# Shaping a nanobody against ribonuclease P protein component 1

A leucine on a β-strand, with methionine and valine side chains nearby and charged residues around them, marks the site considered here on ribonuclease P protein component 1 from Archaeoglobus fulgidus. A script made substitutions in a nanobody directed at this surface, each round building on the current lead, the best design up to that point. Every structure and outcome below reflects how a computational model saw the interface; none was measured at the bench.

Target sequence: MRGRLQGVELIARDWIGLMVEVVESPNHSEVGIKGEVVDETQNTLKIMTEKGLKVVAKRGRTFRVWYKGKIMRIKGDLINFRPEDRIKRGLMMLKRAKGVWI

Starting nanobody: EVQLLESGGGEVQPGGSLRLSCAASGFTISSNFMSWYRQAPGKQREWVSTIAPNGRTYYAESVKGRFTISRDNAKNTLYLQMSSLRAEDTAVYYCARNIDDDYDDDYDGQPHVWGQGTLVTVKP

Numbering runs sequentially along each chain, without an antibody scheme. In the starting model, binder F33 in CDR1 lay against that leucine, target L53, and against target V38, D39 and K46. Framework W47 covered target M48 and the E50–G52 loop. In CDR2, T50 and Y58 also met target M48, while R56 paired with target E36. An acidic CDR3 supplied the remaining contacts, including a salt bridge from D100 to target K46.

## Round 1: Y58F/D108Q

Y58F/D108Q ranked about level with the starting design and was not kept. At CDR2 position 58, phenylalanine rested on target V38 and M48 as tyrosine had, although the pose shifted, suggesting that the hydroxyl was dispensable. CDR3 position 108 had no consistent partner before or after.

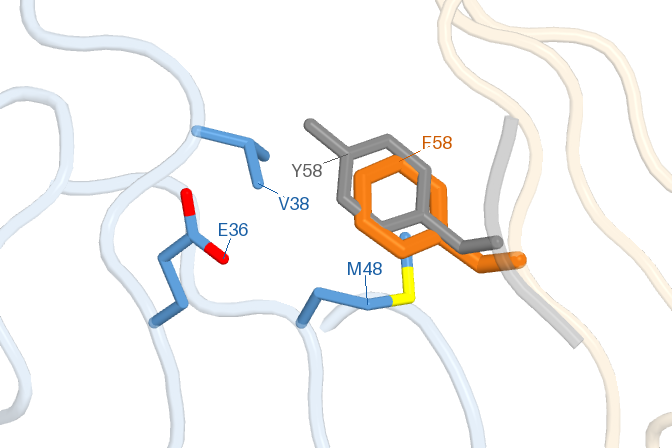
Binder Y58F beside target E36, V38 and M48, with the old side chain gray, the new one orange and target residues blue. These views use one predicted model apiece and draw its polar contacts as dashes; the text goes by what most predictions agree on, which may be fewer bonds.

## Round 2: N98L/Y107G

With N98L/Y107G, the prediction was essentially unchanged, and so was the current lead. In CDR3, leucine 98 retained asparagine's contact with target L53 and added target K46. Glycine 107 gave up tyrosine's contact with target E30 and only grazed target N27. A gain and a loss may have cancelled.

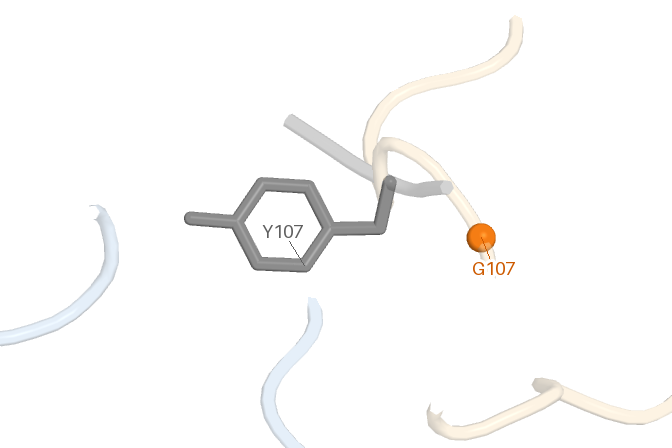
Binder Y107G, with the old binder overlaid on the new pose and no target residue near enough to draw.

## Round 3: Y58M/G109F

Y58M/G109F underperformed in silico and was dropped. Binder Y58 had covered target V38 and M48, and G109 in CDR3 had skimmed target L53, K54 and V55. Afterwards the nanobody could not be placed reliably. Losing a flat ring or crowding the glycine position could each have been responsible.

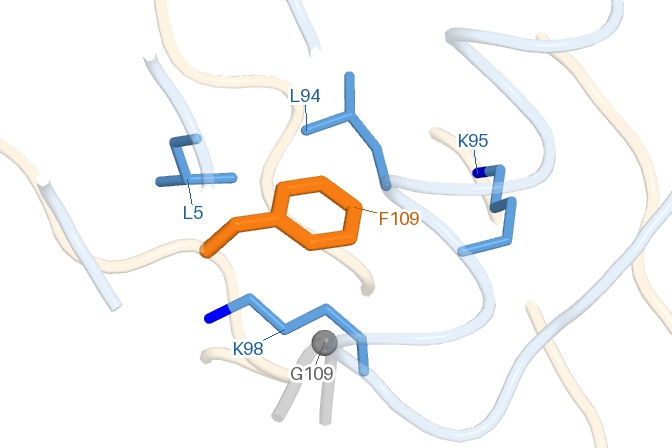
Binder G109F with target L5, L94, K95 and K98, the old binder overlaid on the new pose.

## Round 4: R56H/Y107L

R56H/Y107L made little difference to the ranking and was set aside. Binder position 56 lost its salt bridge to target E36, and position 107 lost touch with target E30. Neither contact seemed essential, though new hydrogen bonds from binder D108 to target N27 and S29 may have compensated.

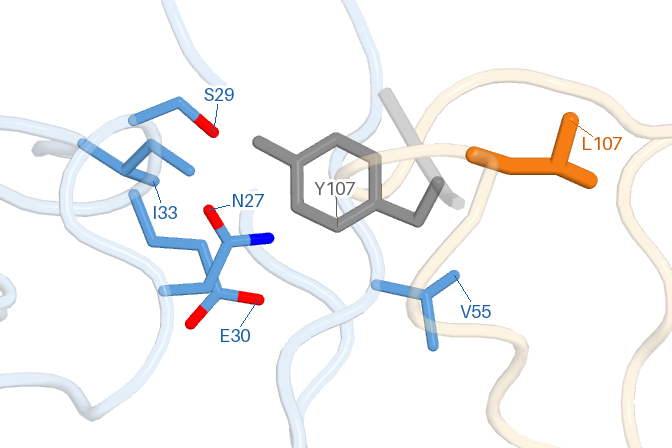
Binder Y107L among target N27, S29, E30, I33 and V55.

## Round 5: Y103D

Y103D came out even with the current lead, which stayed. The CDR3 tyrosine had leaned on target A57 and hydrogen-bonded to target R61, whereas aspartate found no lasting partner. The pose moved and binder D102 met target T41, hinting that the loop had alternative ways to settle.

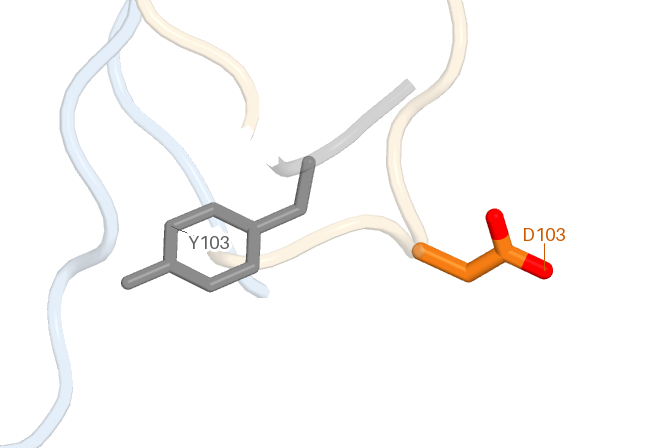
Binder Y103D, with the old binder superimposed on the new pose and no target residue within drawing range.

## Round 6: D101S

D101S brought neither a predicted gain nor a loss and was not adopted. Aspartate at this CDR3 position had rested against target T41; the smaller serine merely brushed target T44 and V55. In the shifted pose, neighbouring binder D102 hydrogen-bonded to target T41 and N43, perhaps making up the difference.

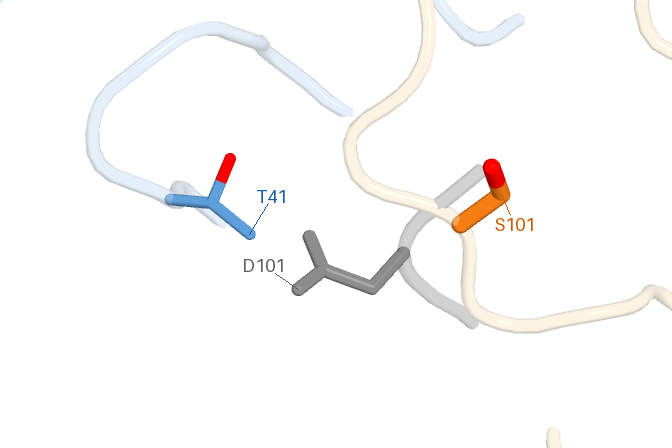
Binder D101S next to target T41.

## Round 7: N98M

N98M outperformed the starting design in silico and became the current lead. Asparagine had touched target L53, while methionine reached both L53 and V55. A long, flexible, nonpolar side chain plausibly suited these hydrophobic strand residues better than a short amide. Binder Q110 also gained contact with target K54 and a hydrogen bond to the backbone of target V55.

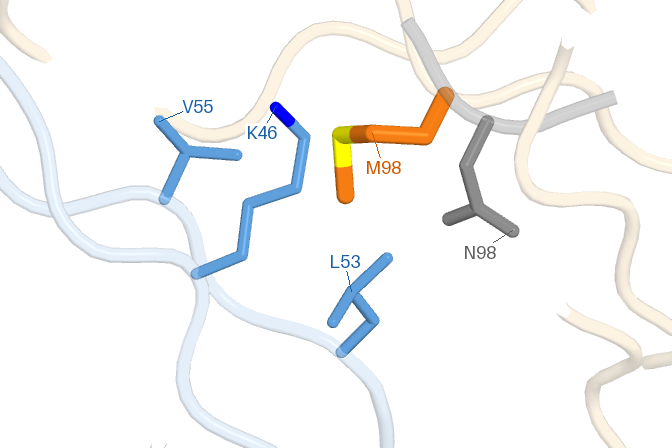
Binder N98M with target K46, L53 and V55.

## Round 8: D101S/D106T

The ranking held steady under D101S/D106T, so neither was carried forward. Binder D101 was already disengaged in this lead, as was its replacement. Threonine 106 in CDR3 lost aspartate's salt bridge to target R61, but the pose shifted and binder D104 paired with target R59. One charge pair may have stood in for another.

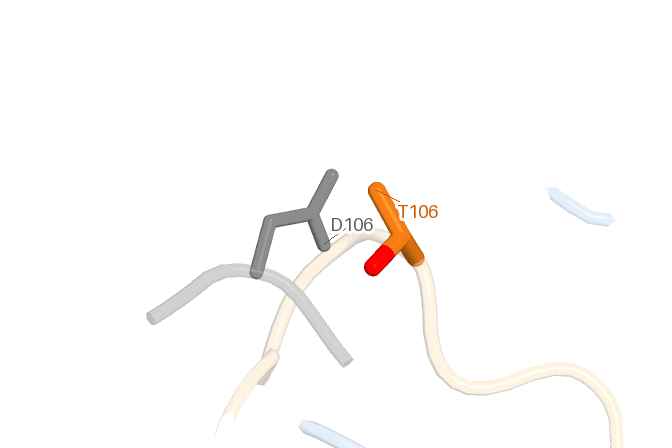
Binder D106T, with the old binder laid over the new pose and no target residue close enough to show.

## Round 9: M98L/Y103D

M98L/Y103D roughly tied with the current lead and did not replace it. Binder L98 preserved the contacts with target L53 and V55 and added K46, while position 103 lost only a glancing touch on target N43. Leucine looked like a workable alternative here, although it had brought no net gain over asparagine in round 2. Both comparisons included a second substitution.

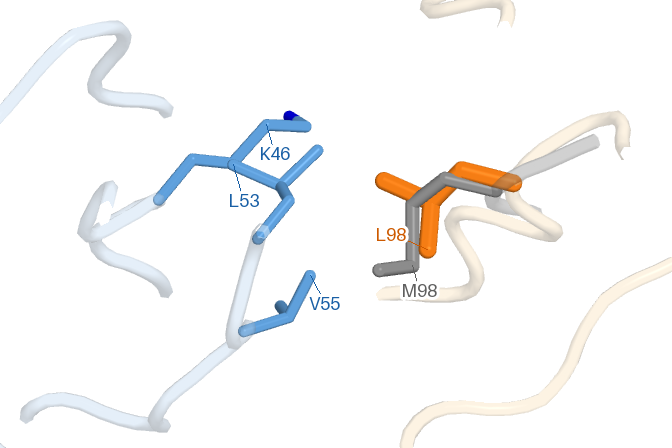
Binder M98L alongside target K46, L53 and V55.

## Round 10: F33V

F33V produced a large predicted loss and was discarded. The CDR1 phenylalanine had spanned target V38, D39, K46 and L53, and with valine no dependable pose emerged. A broad ring can cover both hydrophobic residues and the carbon portions of charged ones, a reach that short, branched valine probably lacked.

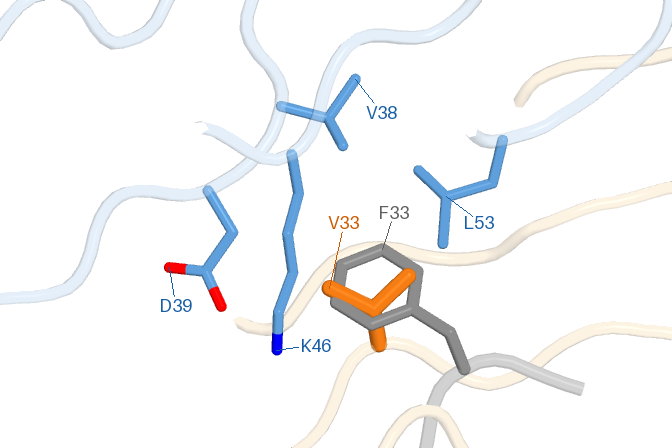
Binder F33V with target V38, D39, K46 and L53.

## Round 11: D108Q/H112W

The modelled interface improved with D108Q/H112W, and both joined N98M in the current lead. Glutamine 108 gave up aspartate's contact with target N27. Near the end of CDR3, tryptophan 112 settled against target L53, which histidine had scarcely reached. Better burial of that leucine is a reasonable explanation, but removing a negative charge may also have helped, and neither substitution was tested alone.

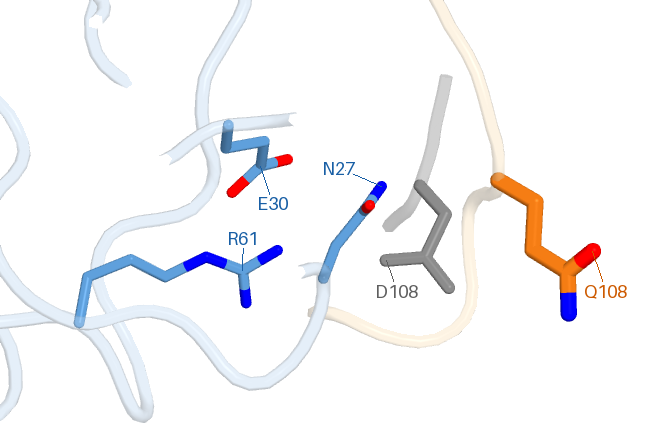
Binder D108Q near target N27, E30 and R61.

## Round 12: Y58V/D104L

Y58V/D104L ranked far lower and was rejected. It removed the binder ring lying on target V38 and M48, along with the CDR3 carboxylate paired with target R59. The resulting pose was too uncertain to show which loss mattered more.

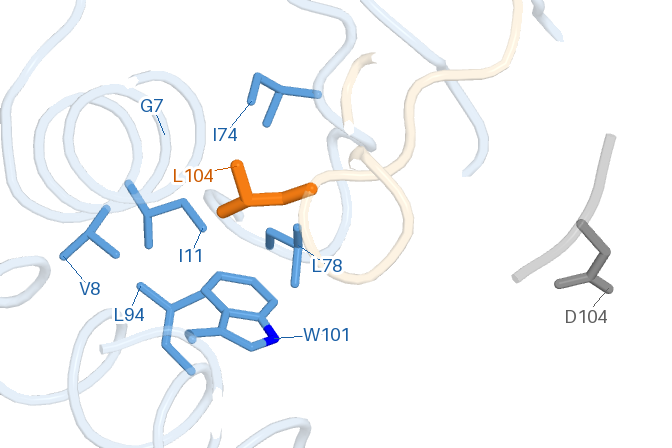
Binder D104L with target G7, V8, I11, I74, L78, L94 and W101, the old binder overlaid on the new pose.

## Round 13: P111S

P111S left the prediction about where it was and was not retained. The CDR3 proline had only brushed target V55, and serine made no consistent contact. As the pose adjusted, binder M98 and D100 came against target K46. Proline's backbone restraint appeared unnecessary here.

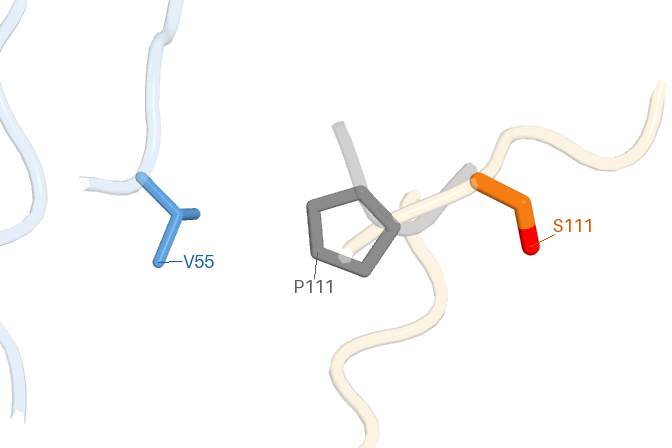
Binder P111S beside target V55.

## Round 14: F33V/D102T

F33V/D102T came out far behind in the prediction, leaving the current lead in place. Binder D102 had hydrogen-bonded to target T41 and N43, and F33 had covered the patch around target V38 and L53. No trustworthy pose remained. Because F33V alone had caused a large loss, this round said little about threonine at 102.

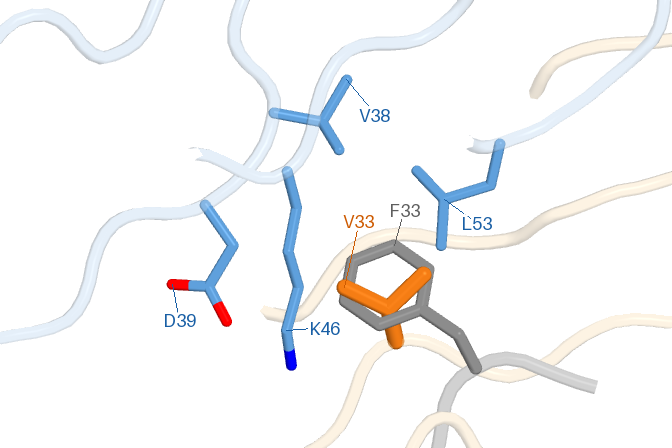
Binder F33V shown against target V38, D39, K46 and L53.

## Round 15: F33N/P111W

Under F33N/P111W the modelled interface deteriorated sharply, and the pair was dropped. A small polar amide replaced the binder ring on target V38, D39, K46 and L53, while a bulky indole replaced the proline near target V55. The complex could not be modelled with confidence. This fitted a need for the ring at 33, though tryptophan may have contributed.

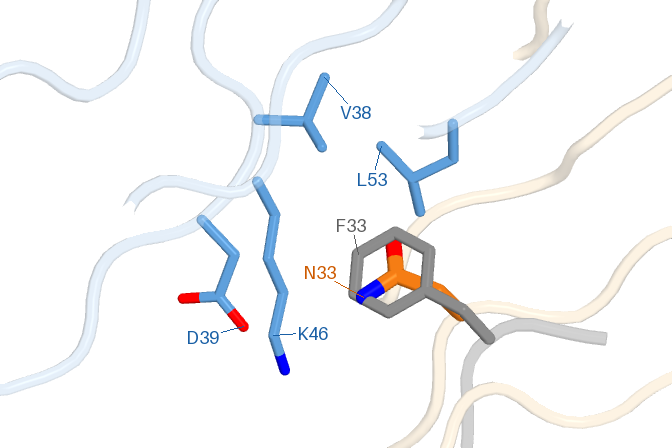
Binder F33N with target V38, D39, K46 and L53.

## Round 16: M98N

M98N ranked lower, so methionine stayed. Restoring the binder's original asparagine kept the contact with target L53 but lost V55, and a new hydrogen bond from binder Q108 to target E30 did not rescue the design. By mirroring round 7 in a later background, this strengthened the case for methionine's nonpolar reach.

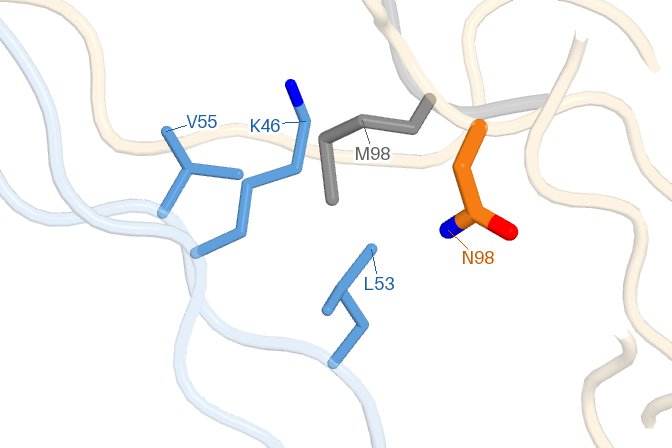
Binder M98N near target K46, L53 and V55.

## Round 17: D105Y/Q110E

D105Y/Q110E gave a predicted loss and was not kept. In CDR3, tyrosine 105 lay against target R59 and made a backbone hydrogen bond with target R61, where aspartate had made only marginal contact. Glutamate 110 lost glutamine's contacts with target K54 and V55, including the backbone hydrogen bond. Glutamine's side chain can donate such a bond and charged glutamate's cannot, a plausible cause that this pair did not isolate.

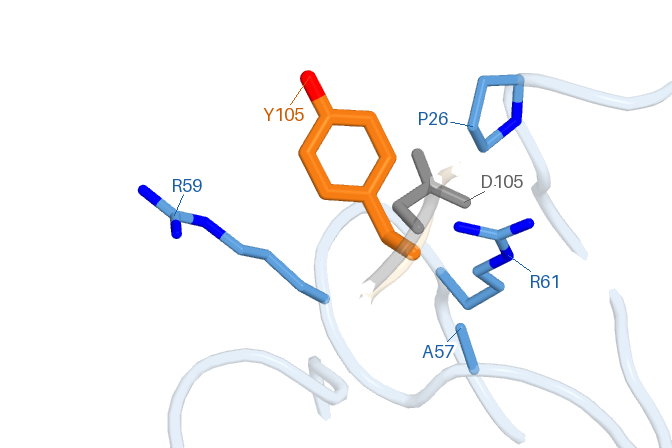
Binder D105Y among target P26, A57, R59 and R61.

## Round 18: Y58I

Y58I underperformed by a wide margin in silico and was discarded. Tyrosine had covered target V38 and M48; with isoleucine, the nanobody had no reliable placement. This single substitution suggested that hydrophobicity was insufficient without a flat aromatic shape, in keeping with the methionine and valine variants.

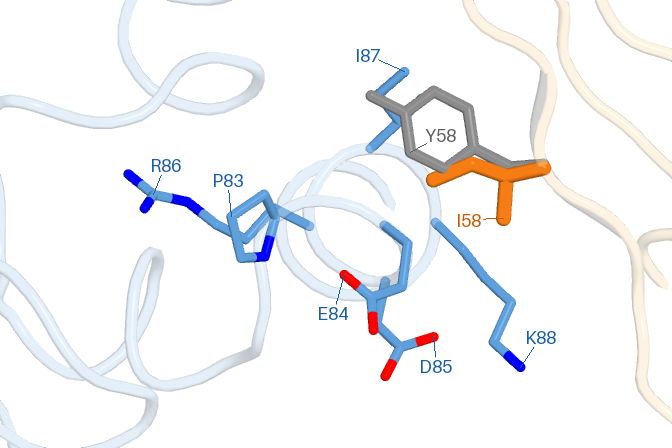
Binder Y58I with target P83, E84, D85, R86, I87 and K88, the old binder overlaid on the new pose.

## Round 19: Y58F/D104P

Y58F/D104P came out far ahead in the prediction and became the current lead. Binder F58 maintained the contacts with target V38 and M48. Proline 104 exchanged aspartate's salt bridge to target R59 for a seat on target T44, V55 and A57, although binder D105 now lay near the like-charged target E30.

Proline's compact ring may have suited this largely nonpolar surface while stiffening the loop. The level result with Y58F in round 1 pointed toward D104P, but that round had a different background and partner substitution, so the gain belongs to the pair.

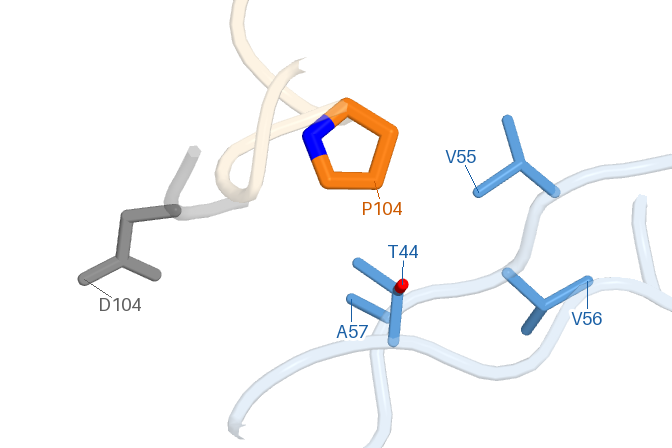
Binder D104P with target T44, V55, V56 and A57, the old binder overlaid on the new pose.

## The overall best design: Y58F/N98M/D104P/D108Q/H112W

The best design combined the substitutions from rounds 7, 11 and 19. It ranked far higher than the start, and its interface was predicted with confidence.

Final nanobody: EVQLLESGGGEVQPGGSLRLSCAASGFTISSNFMSWYRQAPGKQREWVSTIAPNGRTFYAESVKGRFTISRDNAKNTLYLQMSSLRAEDTAVYYCARMIDDDYPDDYQGQPWVWGQGTLVTVKP

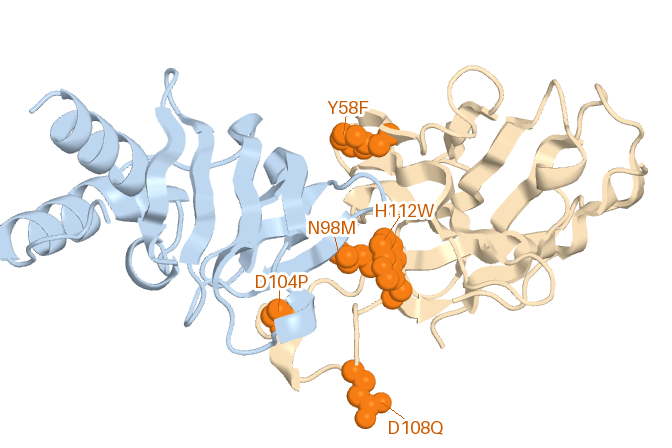
The whole final complex, with the target pale blue, the binder pale orange and side chains that differ from the start as orange spheres.

## What this target wants from a binder

The predictions favored aromatic rings at binder positions 33 and 58: phenylalanine over target V38, D39, K46 and L53, and phenylalanine or tyrosine over target V38 and M48. At binder 98 they favored methionine reaching target L53 and V55, with leucine a possible alternative. Binder P104 and W112 extended the nonpolar coverage in the best design, though each arrived in a pair. Binder Q110 appeared worth keeping for its hydrogen bond to the target backbone.

Binder W47, T50 and D100 held their starting contacts in the final model but were never varied, so their preferences remain open. Binder positions 56, 101, 103, 106, 107 and 111 tolerated the replacements tried.

The models argued against small or nonaromatic side chains at binder 33 and 58 and against asparagine at 98. More tentatively, they disfavored glutamate at 110 and bulk at 109. Overall, they favored well-shaped nonpolar coverage of the target's strands and allowed considerable freedom in the surrounding salt bridges.